The starting design is an antibody Fv directed against a DRTGG domain-containing protein from Bacillota, and it sits across a largely acidic surface of helices and loops. All structures and binding effects described here are computed, and none is measured.

Target sequence: MLVKEVIDLLNAREIYIANKDVYDKNYDKAFASDLMSDALALLKDESDEILFITGLANVQSLRTAEVLDIDTILFVRGKPLDMSIVDMAKDLEINLFQTDATMFEACGKLYEAGMRR

Starting design: VH: EVQLVQSGAEVKKPGESLKISCKGSGYSLDTQRIGWVRQMPGKGLEWMGMILPGDGDTRYSPSFQGQVTISADKSITTAYLQWSSLKASDTAMYYCARLRVRRPDRGQPPWGQGTLVTVSS VL: DIVMTQTPLSSPVTLGQPASISCRSSQSLFVLFGINYLSWLQQRPGQPPRLLIYKNSYRVSGVPDRFSGSGAGTDFTLKISRVEAEDVGVYYCMQHIDSTVTFGGGTKVEIK

A model of the two together, with the target as the first chain:
């Protein structure tokens, strides 16, 4: 599934784009969690491109993405992001998107559209 | 595929200025940090600093702060390393490199071929 | 201001025998969940450095499996299980915690 399709499906906003190549990437797999220790346990050896979905717009979410080599985070529930999080995403070269959808709505729509895991 | 091509070798005298270049190929280079690394003859690697070419955000190693200028021109995807007044101790090989690695990169993060700078009377 | 100390400075090795290179950092390189921001580079004679191992234990794609990294915190080891002629060169550890980078002093691997 292309990021453009994710944006359209979820009415997502572009918060920060570290690499415009993201628009040409295909994400067949997604992982949604607010528990970063579970993301690390389940994705540590994952080699596929993962769309990371979380409601936690904080330092831990960005550090977790960094250590997992995840380059794109979709934040749910539409909360404003602190500029410090955007500055950190810039340092880590991580793309940030945001949707007003809840985690359940976002995951449900993405799963129905073919996204798995 | 991202490649980094550096400007050619330089022979200079002490006190002269110099600006060497690192030209990238690839769309994403303006949003990827490029680092500069010095290697003095027969010595190890030293990180000098890095730049994000898209907005010019520059970080220097404490040892090189105020000693060199790192800059970029995003319109031609080129990073620069510059001295206002060269010293004989600046004689070294200079590399530009992408020092961050992501698993999706599938291969080696790019290093330039190096620019040999020789400063002698 | 993290200092990286490598030992040995030189490691002459018989072809086909193992080599082991130690790197110590002045501060812990641990970030989160057992991940350490330490990398290993190889510089063959007359070539730019190339990355072998990142985040201490992840081998870069295309790097032979005879290269492995281990350790945690402040103490790290690069092992070459069977040294081949193409492995001659200088090996560097590199820390990349936060927004800084520091290299170790290098270890020369050569065939004796």
């Amino acid at each position: 599934m292309l990021v453009k399709e994710v944006i359209d499906l979820l009415n997502a906003r572009e918060i920060y784009i570290a690499n415009k190549d993201v628009y040409d990437k295909n994400y067949d797999k997604a992982f949604a969690s607010d528990l970063m220790s579970d993301a690390l346990a389940l994705l540590k050896d994952e080699s596929d491109e993962i769309l990371f979905i979380t409601g936690l717009a904080n330092v831990q979410s960005l550090r977790t993405a960094e250590v997992l080599d995840i380059d794109t985070i979709l934040f749910v529930r539409g909360k404003p992001l602190d500029m410090s999080i955007v500055d950190m995403a810039k340092d880590l070269e991580i793309n940030l998107f945001q949707t007003d959808a809840t985690m359940f709505e976002a995951c449900g729509k993405l799963y129905e559209a073919g996204m798995r895991r | 595929e991202v490649q980094l091509v550096q400007s050619g070798a330089e022979v200079k005298k002490p006190g002269e200025s110099l600006k060497i270049s690192c030209k990238g190929s690839g769309y994403s280079l303006d949003t990827q940090r490029i680092g500069w690394v010095r290697q003095m003859p027969g010595k190890g690697l030293e990180w000098m600093g890095m730049i994000l070419p898209g907005d010019g955000d520059t970080r220097y190693s404490p040892s090189f702060q105020g000693q060199v200028t790192i800059s970029a021109d995003k319109s031609i995807t080129t990073a620069y390393l510059q001295w206002s007044s060269l010293k004989a101790s600046d004689t070294a090989m200079y590399y530009c490199a992408r020092l961050r690695v992501r698993r999706p990169d599938r291969g080696q993060p790019p290093w330039g071929q190096g620019t040999l700078v020789t400063v002698s009377s | 201001d993290i200092v990286m100390t490598q030992t040995p400075l030189s490691s002459p090795v018989t072809l086909g025998q193992p080599a082991s290179i130690s790197c110590r950092s002045s501060q812990s390189l641990f970030v989160l969940f057992g991940i350490n921001y330490l990398s290993w580079l190889q510089q063959r004679p007359g070539q730019p450095p190339r990355l072998l191992i990142y985040k201490n234990s992840y081998r870069v794609s295309g790097v032979p499996d005879r290269f492995s990294g281990s350790g945690a915190g402040t103490d790290f080891t690069l092992k070459i299980s069977r040294v081949e002629a193409e492995d001659v060169g200088v090996y560097y550890c590199m820390q990349h915690i936060d927004s800084t980078v520091t290299f170790g002093g290098g270890t020369k691997v050569e065939i004796k």

Residues are numbered sequentially along each chain, not by an antibody scheme. Binder residues are marked VH or VL, and all others belong to the target.

In CDR-H3, VH Arg98 and VH Arg100 form salt bridges with Glu93 and Glu66, respectively. VH Arg33 and VH Arg59 pair with Asp91, and VH Asp55 with neighbouring Lys90. The light chain lays VL Leu32, VL Ile35 and VL Tyr37 along the helix bearing Arg63, Glu66 and Val67, while VL Lys55 pairs with Asp69 and VL Asp98 with Arg63. Each mutant is made from, and compared with, the best design so far, termed the reference.

## Mutant 1: VH position 104

VH p.Pro104Arg gives a better predicted binder. The proline, in CDR-H3, has no lasting contact with the target. Arginine lies along the loop from Ser47 to Glu49 and hydrogen bonds to the backbone of Glu46, Asp48, Leu68 and Asp69. A long, positive side chain rich in hydrogen bond donors probably suits these acidic loops, and removing proline may also let CDR-H3 settle differently, since VH Arg103 gains bonds to Leu68 and Asp69. This mutant becomes the reference.

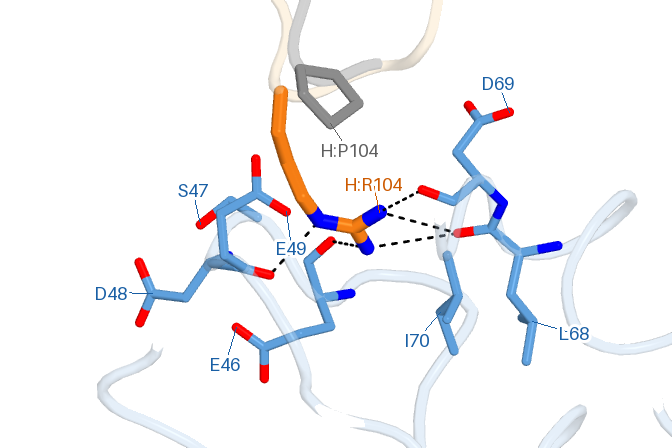
VH p.Pro104Arg, with the old side chain in gray, the new in orange, and target Glu46 to Glu49 and Leu68 to Ile70 in blue. Here and below, any dashes link polar atoms that lie close in one sampled model; the text counts only contacts that most of the models share.

## Mutant 2: VH position 53 and VL position 35

The binder bearing VH p.Pro53Arg and VL p.Ile35Val is predicted to hold the target about as well as the reference. In CDR-H2, where proline has no stable partner, arginine only grazes Tyr16 and Ile17. In CDR-L1, valine preserves the hydrophobic contact that isoleucine makes with Val67. Neither substitution is kept.

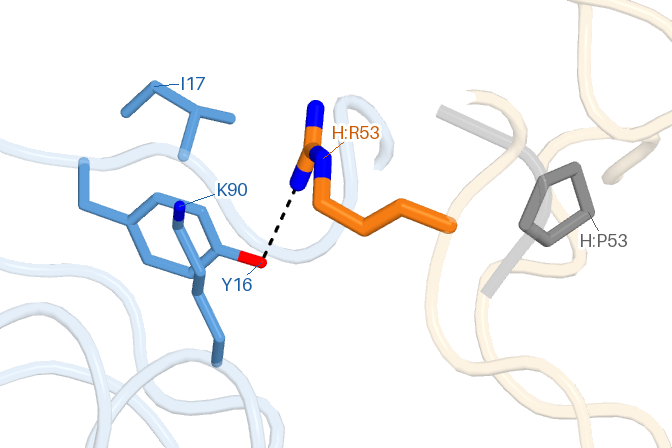
VH p.Pro53Arg with target Tyr16, Ile17 and Lys90.

## Mutant 3: VH position 27

Following VH p.Tyr27Arg, the modelled complex shows essentially unchanged binding. This CDR-H1 position trades tyrosine's contact with Asp21 for a salt bridge to Asp24, and VH Asp30 and VH Asp57 gain bridges to Lys20 and Lys90. Such ion pairs may only just repay the lost packing and the cost of displacing water. The tyrosine stays.

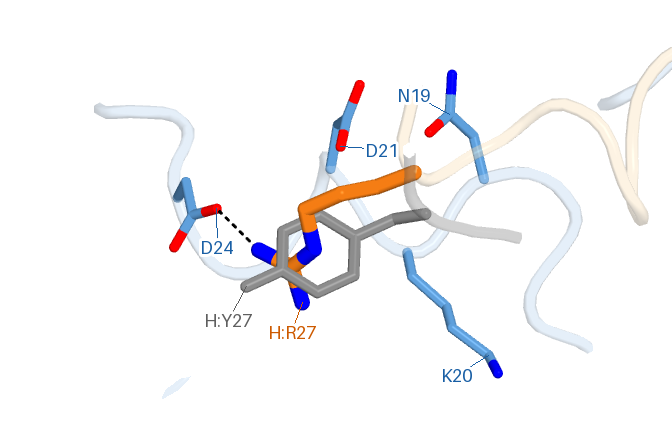
VH p.Tyr27Arg with target Asn19, Lys20, Asp21 and Asp24.

## Mutant 4: VL position 37

Under VL p.Tyr37Asn, the interface is expected to become neither stronger nor weaker. The CDR-L1 tyrosine both rests against Glu66 and hydrogen bonds to it, whereas the smaller asparagine keeps only the bond. Elsewhere, VH Arg33 loses its salt bridge to Asp91. The aromatic ring appears dispensable, but the reference is unchanged.

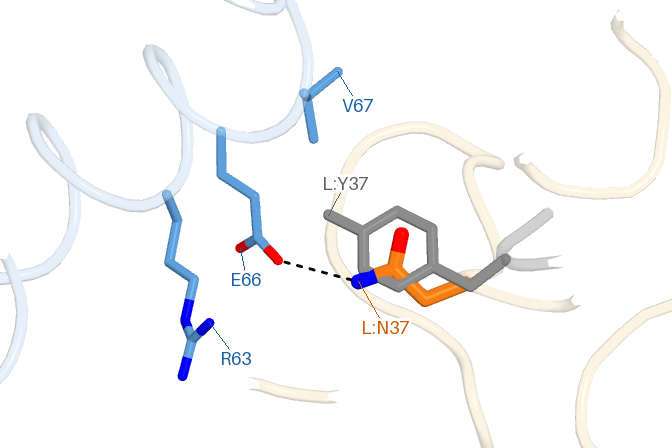
VL p.Tyr37Asn with target Arg63, Glu66 and Val67.

## Mutant 5: VH position 52 and VL positions 37 and 97

The variant combining VH p.Leu52Ile, VL p.Tyr37Met and VL p.Ile97Leu is predicted to associate with the target more readily than the reference. VH Ile52, in CDR-H2, lies against Lys90 as leucine does. VL Met37 gives up the hydrogen bond to Glu66 but stays in contact, plausibly fitting its flexible chain along the glutamate's nonpolar portion. VL position 97, in CDR-L3, has no persistent contact in either form.

VH Arg33 also rearranges, bonding to the backbone of Lys90 and Asp91. The gain may reflect a better overall fit and cannot be assigned to any one substitution. All three are carried forward.

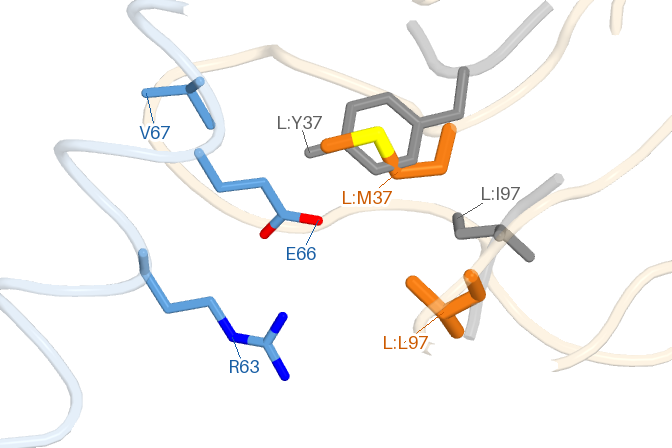
VL p.Tyr37Met and VL p.Ile97Leu with target Arg63, Glu66 and Val67.

## Mutant 6: VL position 32

All told, the VL p.Leu32Gln variant is computed to bind more weakly. The CDR-L1 leucine covers Arg63 and Val67, and glutamine abandons both for a hydrogen bond to Gln60. Valine and the aliphatic stem of arginine offer a nonpolar patch, and the polar bond seems a poor exchange for burying it. Leucine is retained.

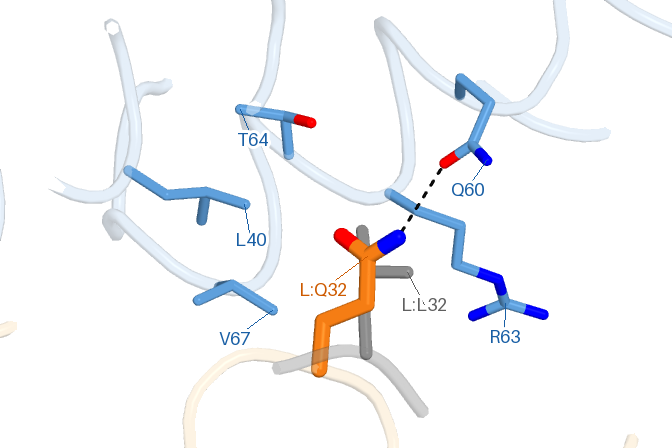
VL p.Leu32Gln with target Leu40, Gln60, Arg63, Thr64 and Val67.

## Mutant 7: VH position 57

VH p.Asp57Gln gives a worse predicted binder. The CDR-H2 aspartate sits against Lys90 and forms a salt bridge with it, while neutral glutamine scarcely reaches the lysine. VH Ile52 loses its contact with Lys90 too, suggesting that the negative charge both attracts this side chain and positions it for packing. The substitution is set aside.

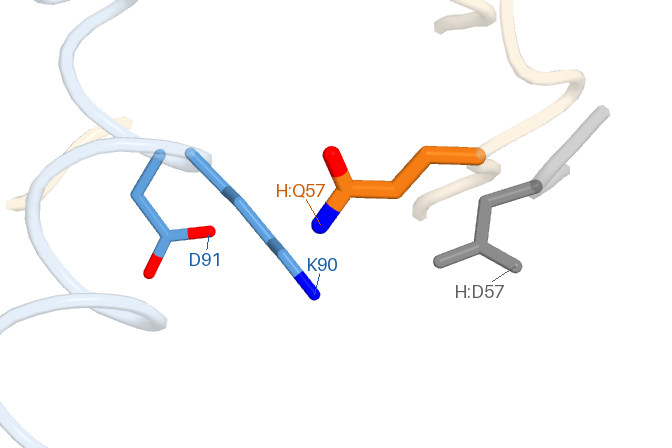
VH p.Asp57Gln with target Lys90 and Asp91.

## Mutant 8: VH position 29 and VL position 99

The binder bearing VH p.Leu29His and VL p.Ser99Asp is expected to hold the target less well than the reference. VH position 29, in CDR-H1, makes no sustained contact as leucine or histidine. In CDR-L3, a serine that only brushes Asp91 gives way to an aspartate pressed against it. Repulsion between the carboxylates is a plausible cause, although an indirect effect of histidine on loop shape cannot be excluded. Both substitutions are discarded.

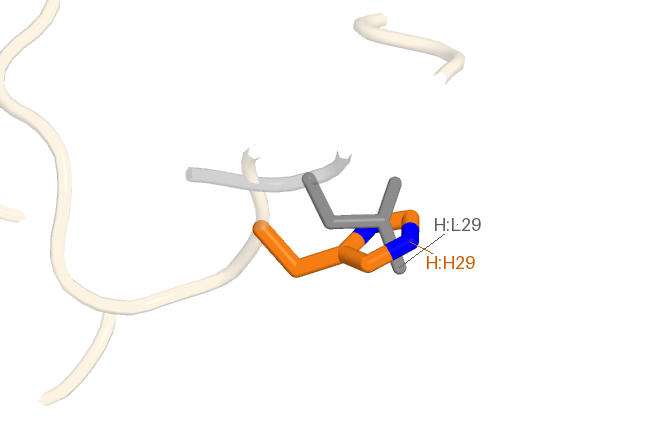
VH p.Leu29His, with the old binder laid onto the new pose and no target residue near enough to draw.

## Mutant 9: VH position 33

Following VH p.Arg33Asn, the modelled complex shows improved binding. The CDR-H1 arginine bonds to the backbone of Lys90 and Asp91 and forms a salt bridge with Glu93. Asparagine keeps only the Lys90 backbone bond and packing against Glu93, but VH Met50 now meets Asp91 and VH Arg59 bonds to the backbone of Asp87. The compact amide may let CDR-H2 settle against this helix, outweighing the lost ion pair. This mutant becomes the reference.

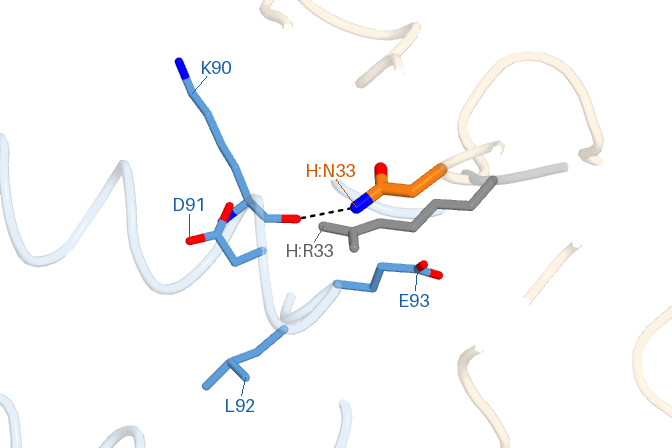
VH p.Arg33Asn with target Lys90, Asp91, Leu92 and Glu93.

## Mutant 10: VH position 27 and VL position 97

Under VH p.Tyr27Asp and VL p.Leu97Glu, the predicted interface is about as strong as before. VH Asp27 only skims Asp21, against which the tyrosine rests, and VL Glu97 lacks the backbone hydrogen bond to Arg63 that leucine makes in the current reference. New CDR-L1 packing, including VL Phe30 against Arg63 and VL Met37 against Val67, may offset these losses. Neither substitution is adopted.

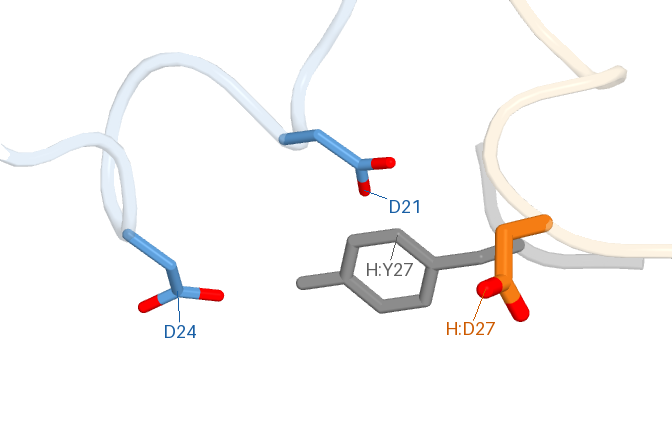
VH p.Tyr27Asp with target Asp21 and Asp24.

## Mutant 11: VH positions 29 and 53

The variant carrying VH p.Leu29Phe and VH p.Pro53Arg is computed to associate more readily than the reference. Neither original residue engages the target, and the replacements do so only faintly, phenylalanine at Asp21 and arginine at Ala18. Nearby, the backbone of VH Asn33 gains a bond to Glu93 and VH Asp55 closes against Lys90, while VH Asp30 loses its bridge to Lys20.

The direct contacts do not explain the gain, which may come from adjustment of CDR-H1 and CDR-H2. Neither substitution is tested alone, and the same arginine accompanies no improvement in mutant 2. Both enter the reference.

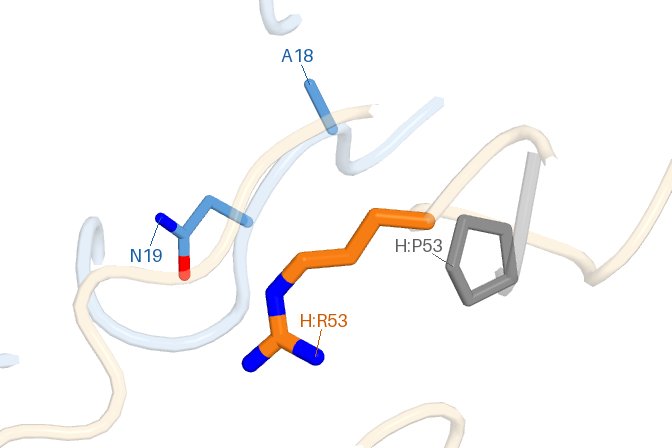
VH p.Pro53Arg with target Ala18 and Asn19.

## Mutant 12: VL position 99

On balance, the VL p.Ser99Arg variant is predicted to bind no differently. Arginine turns serine's marginal contact with Asp91 into a salt bridge, but adjacent VL Asp98 loses its bridge to Arg63, and VH Asn33 its backbone bond to Glu93. The gain and losses appear to cancel, and serine stays.

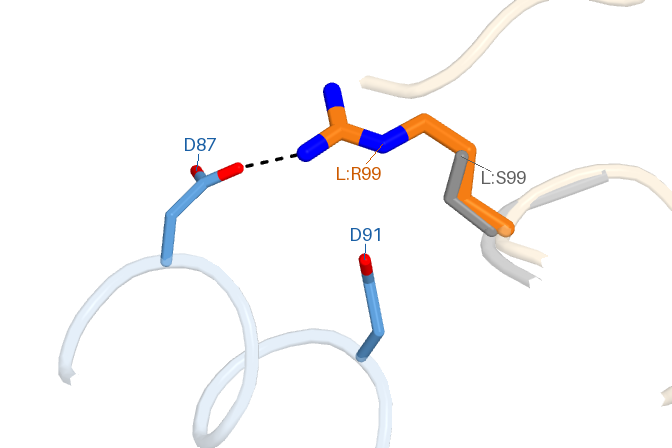
VL p.Ser99Arg with target Asp87 and Asp91.

## Mutant 13: VH position 99 and VL position 35

VH p.Leu99Phe with VL p.Ile35Val gives no appreciable change in predicted binding. Although it lies in CDR-H3, VH position 99 has no regular contact with the target as either residue. VL Val35 again takes over isoleucine's contact with Val67, suggesting that either branched side chain suffices. The reference stands.

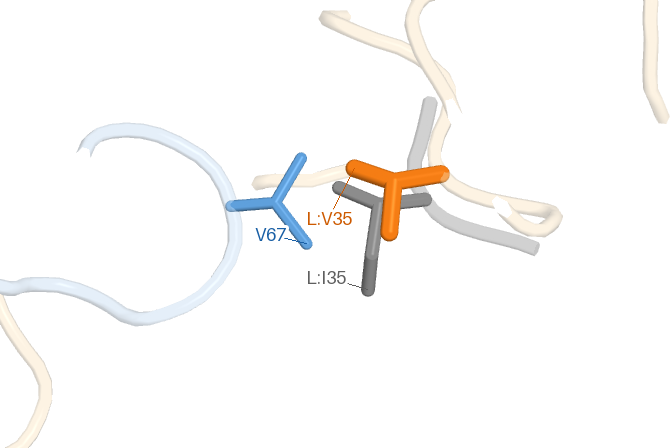
VL p.Ile35Val with target Val67.

## Mutant 14: VH position 32 and VL positions 35 and 99

The binder bearing VH p.Gln32Pro, VL p.Ile35Val and VL p.Ser99Arg is expected to hold the target about as well as the reference. In CDR-H1, proline retains little of glutamine's contact with Glu93, while VL Val35 still meets Val67. VL Arg99 now pairs with both Asp87 and Asp91, yet the bridge from VL Asp98 to Arg63 disappears again, consistent with the trade seen in mutant 12. None of these substitutions is kept.

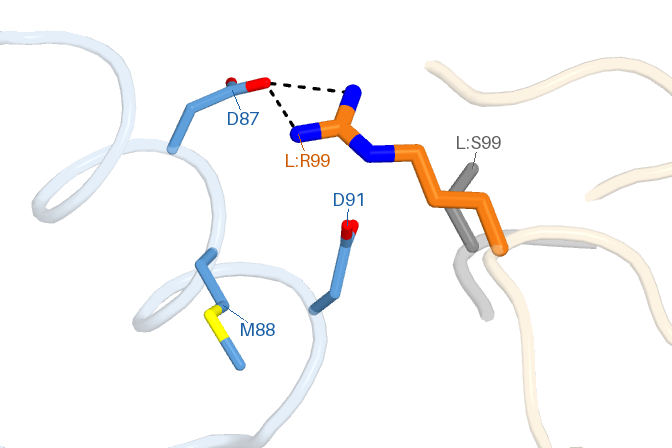
VL p.Ser99Arg with target Asp87, Met88 and Asp91.

## Mutant 15: VH position 33

Following VH p.Asn33His, the modelled complex shows severely impaired binding. Histidine still touches and hydrogen bonds to Glu93, but it bonds to the backbone of Asp91 in place of Lys90. VH Met50 loses its packing against Asp91, as does VH Asp55 against Lys90. The rigid ring may obstruct a fit that small asparagine allows and flexible arginine partly accommodates, though the contacts alone do not account for so large a loss. Asparagine is retained.

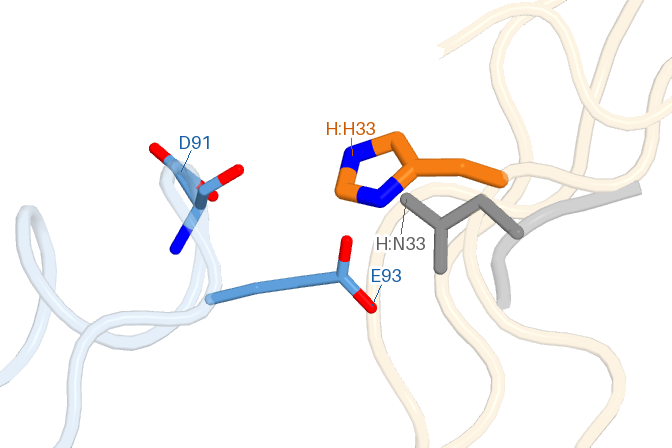
VH p.Asn33His with target Asp91 and Glu93, the old binder laid onto the new pose.

## The resulting design and the target's preferences

The best design is mutant 11, which has a confidently modelled interface and is predicted to bind far better than the starting Fv. Its VH carries p.Leu29Phe, p.Arg33Asn, p.Leu52Ile, p.Pro53Arg and p.Pro104Arg, and its VL carries p.Tyr37Met and p.Ile97Leu.

Final design: VH: EVQLVQSGAEVKKPGESLKISCKGSGYSFDTQNIGWVRQMPGKGLEWMGMIIRGDGDTRYSPSFQGQVTISADKSITTAYLQWSSLKASDTAMYYCARLRVRRRDRGQPPWGQGTLVTVSS VL: DIVMTQTPLSSPVTLGQPASISCRSSQSLFVLFGINMLSWLQQRPGQPPRLLIYKNSYRVSGVPDRFSGSGAGTDFTLKISRVEAEDVGVYYCMQHLDSTVTFGGGTKVEIK

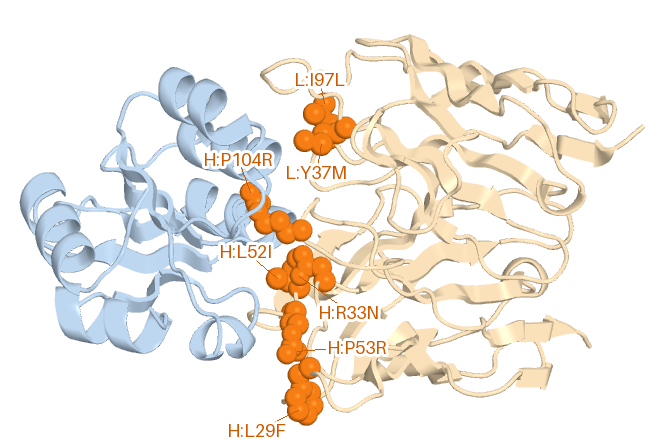
The final complex, with the target in pale blue, the binder in pale orange and side chains that differ from the start as orange spheres.

The predictions favor a positively charged CDR-H3 facing Glu66 and the acidic loops around Asp48 and Asp69. Arginine at VH position 104 improves predicted binding on its own, whereas the roles of VH Arg100, VH Arg102 and VH Arg103, and of VL Lys55 beside them, are inferred from contacts. At the helix bearing Lys90 and Asp91, the preferred arrangement is a compact asparagine at VH position 33 and a negative charge at VH position 57, with VH Asp55 and VH Arg59 supplying further salt bridges. Over Arg63, Glu66 and Val67, the predictions favor nonpolar CDR-L1 side chains, most clearly VL Leu32, accompanied by isoleucine or valine at VL position 35 and, less certainly, VL Met37.

The changes to avoid are histidine at VH position 33, loss of the charge on VH Asp57, a polar replacement for VL Leu32 and, probably, an acid at VL position 99 beside Asp91. Extra salt bridges from VH position 27 or VL position 99 displace existing contacts and bring no predicted benefit, so even on this acidic surface an added arginine is favored only where it complements the contacts already in place.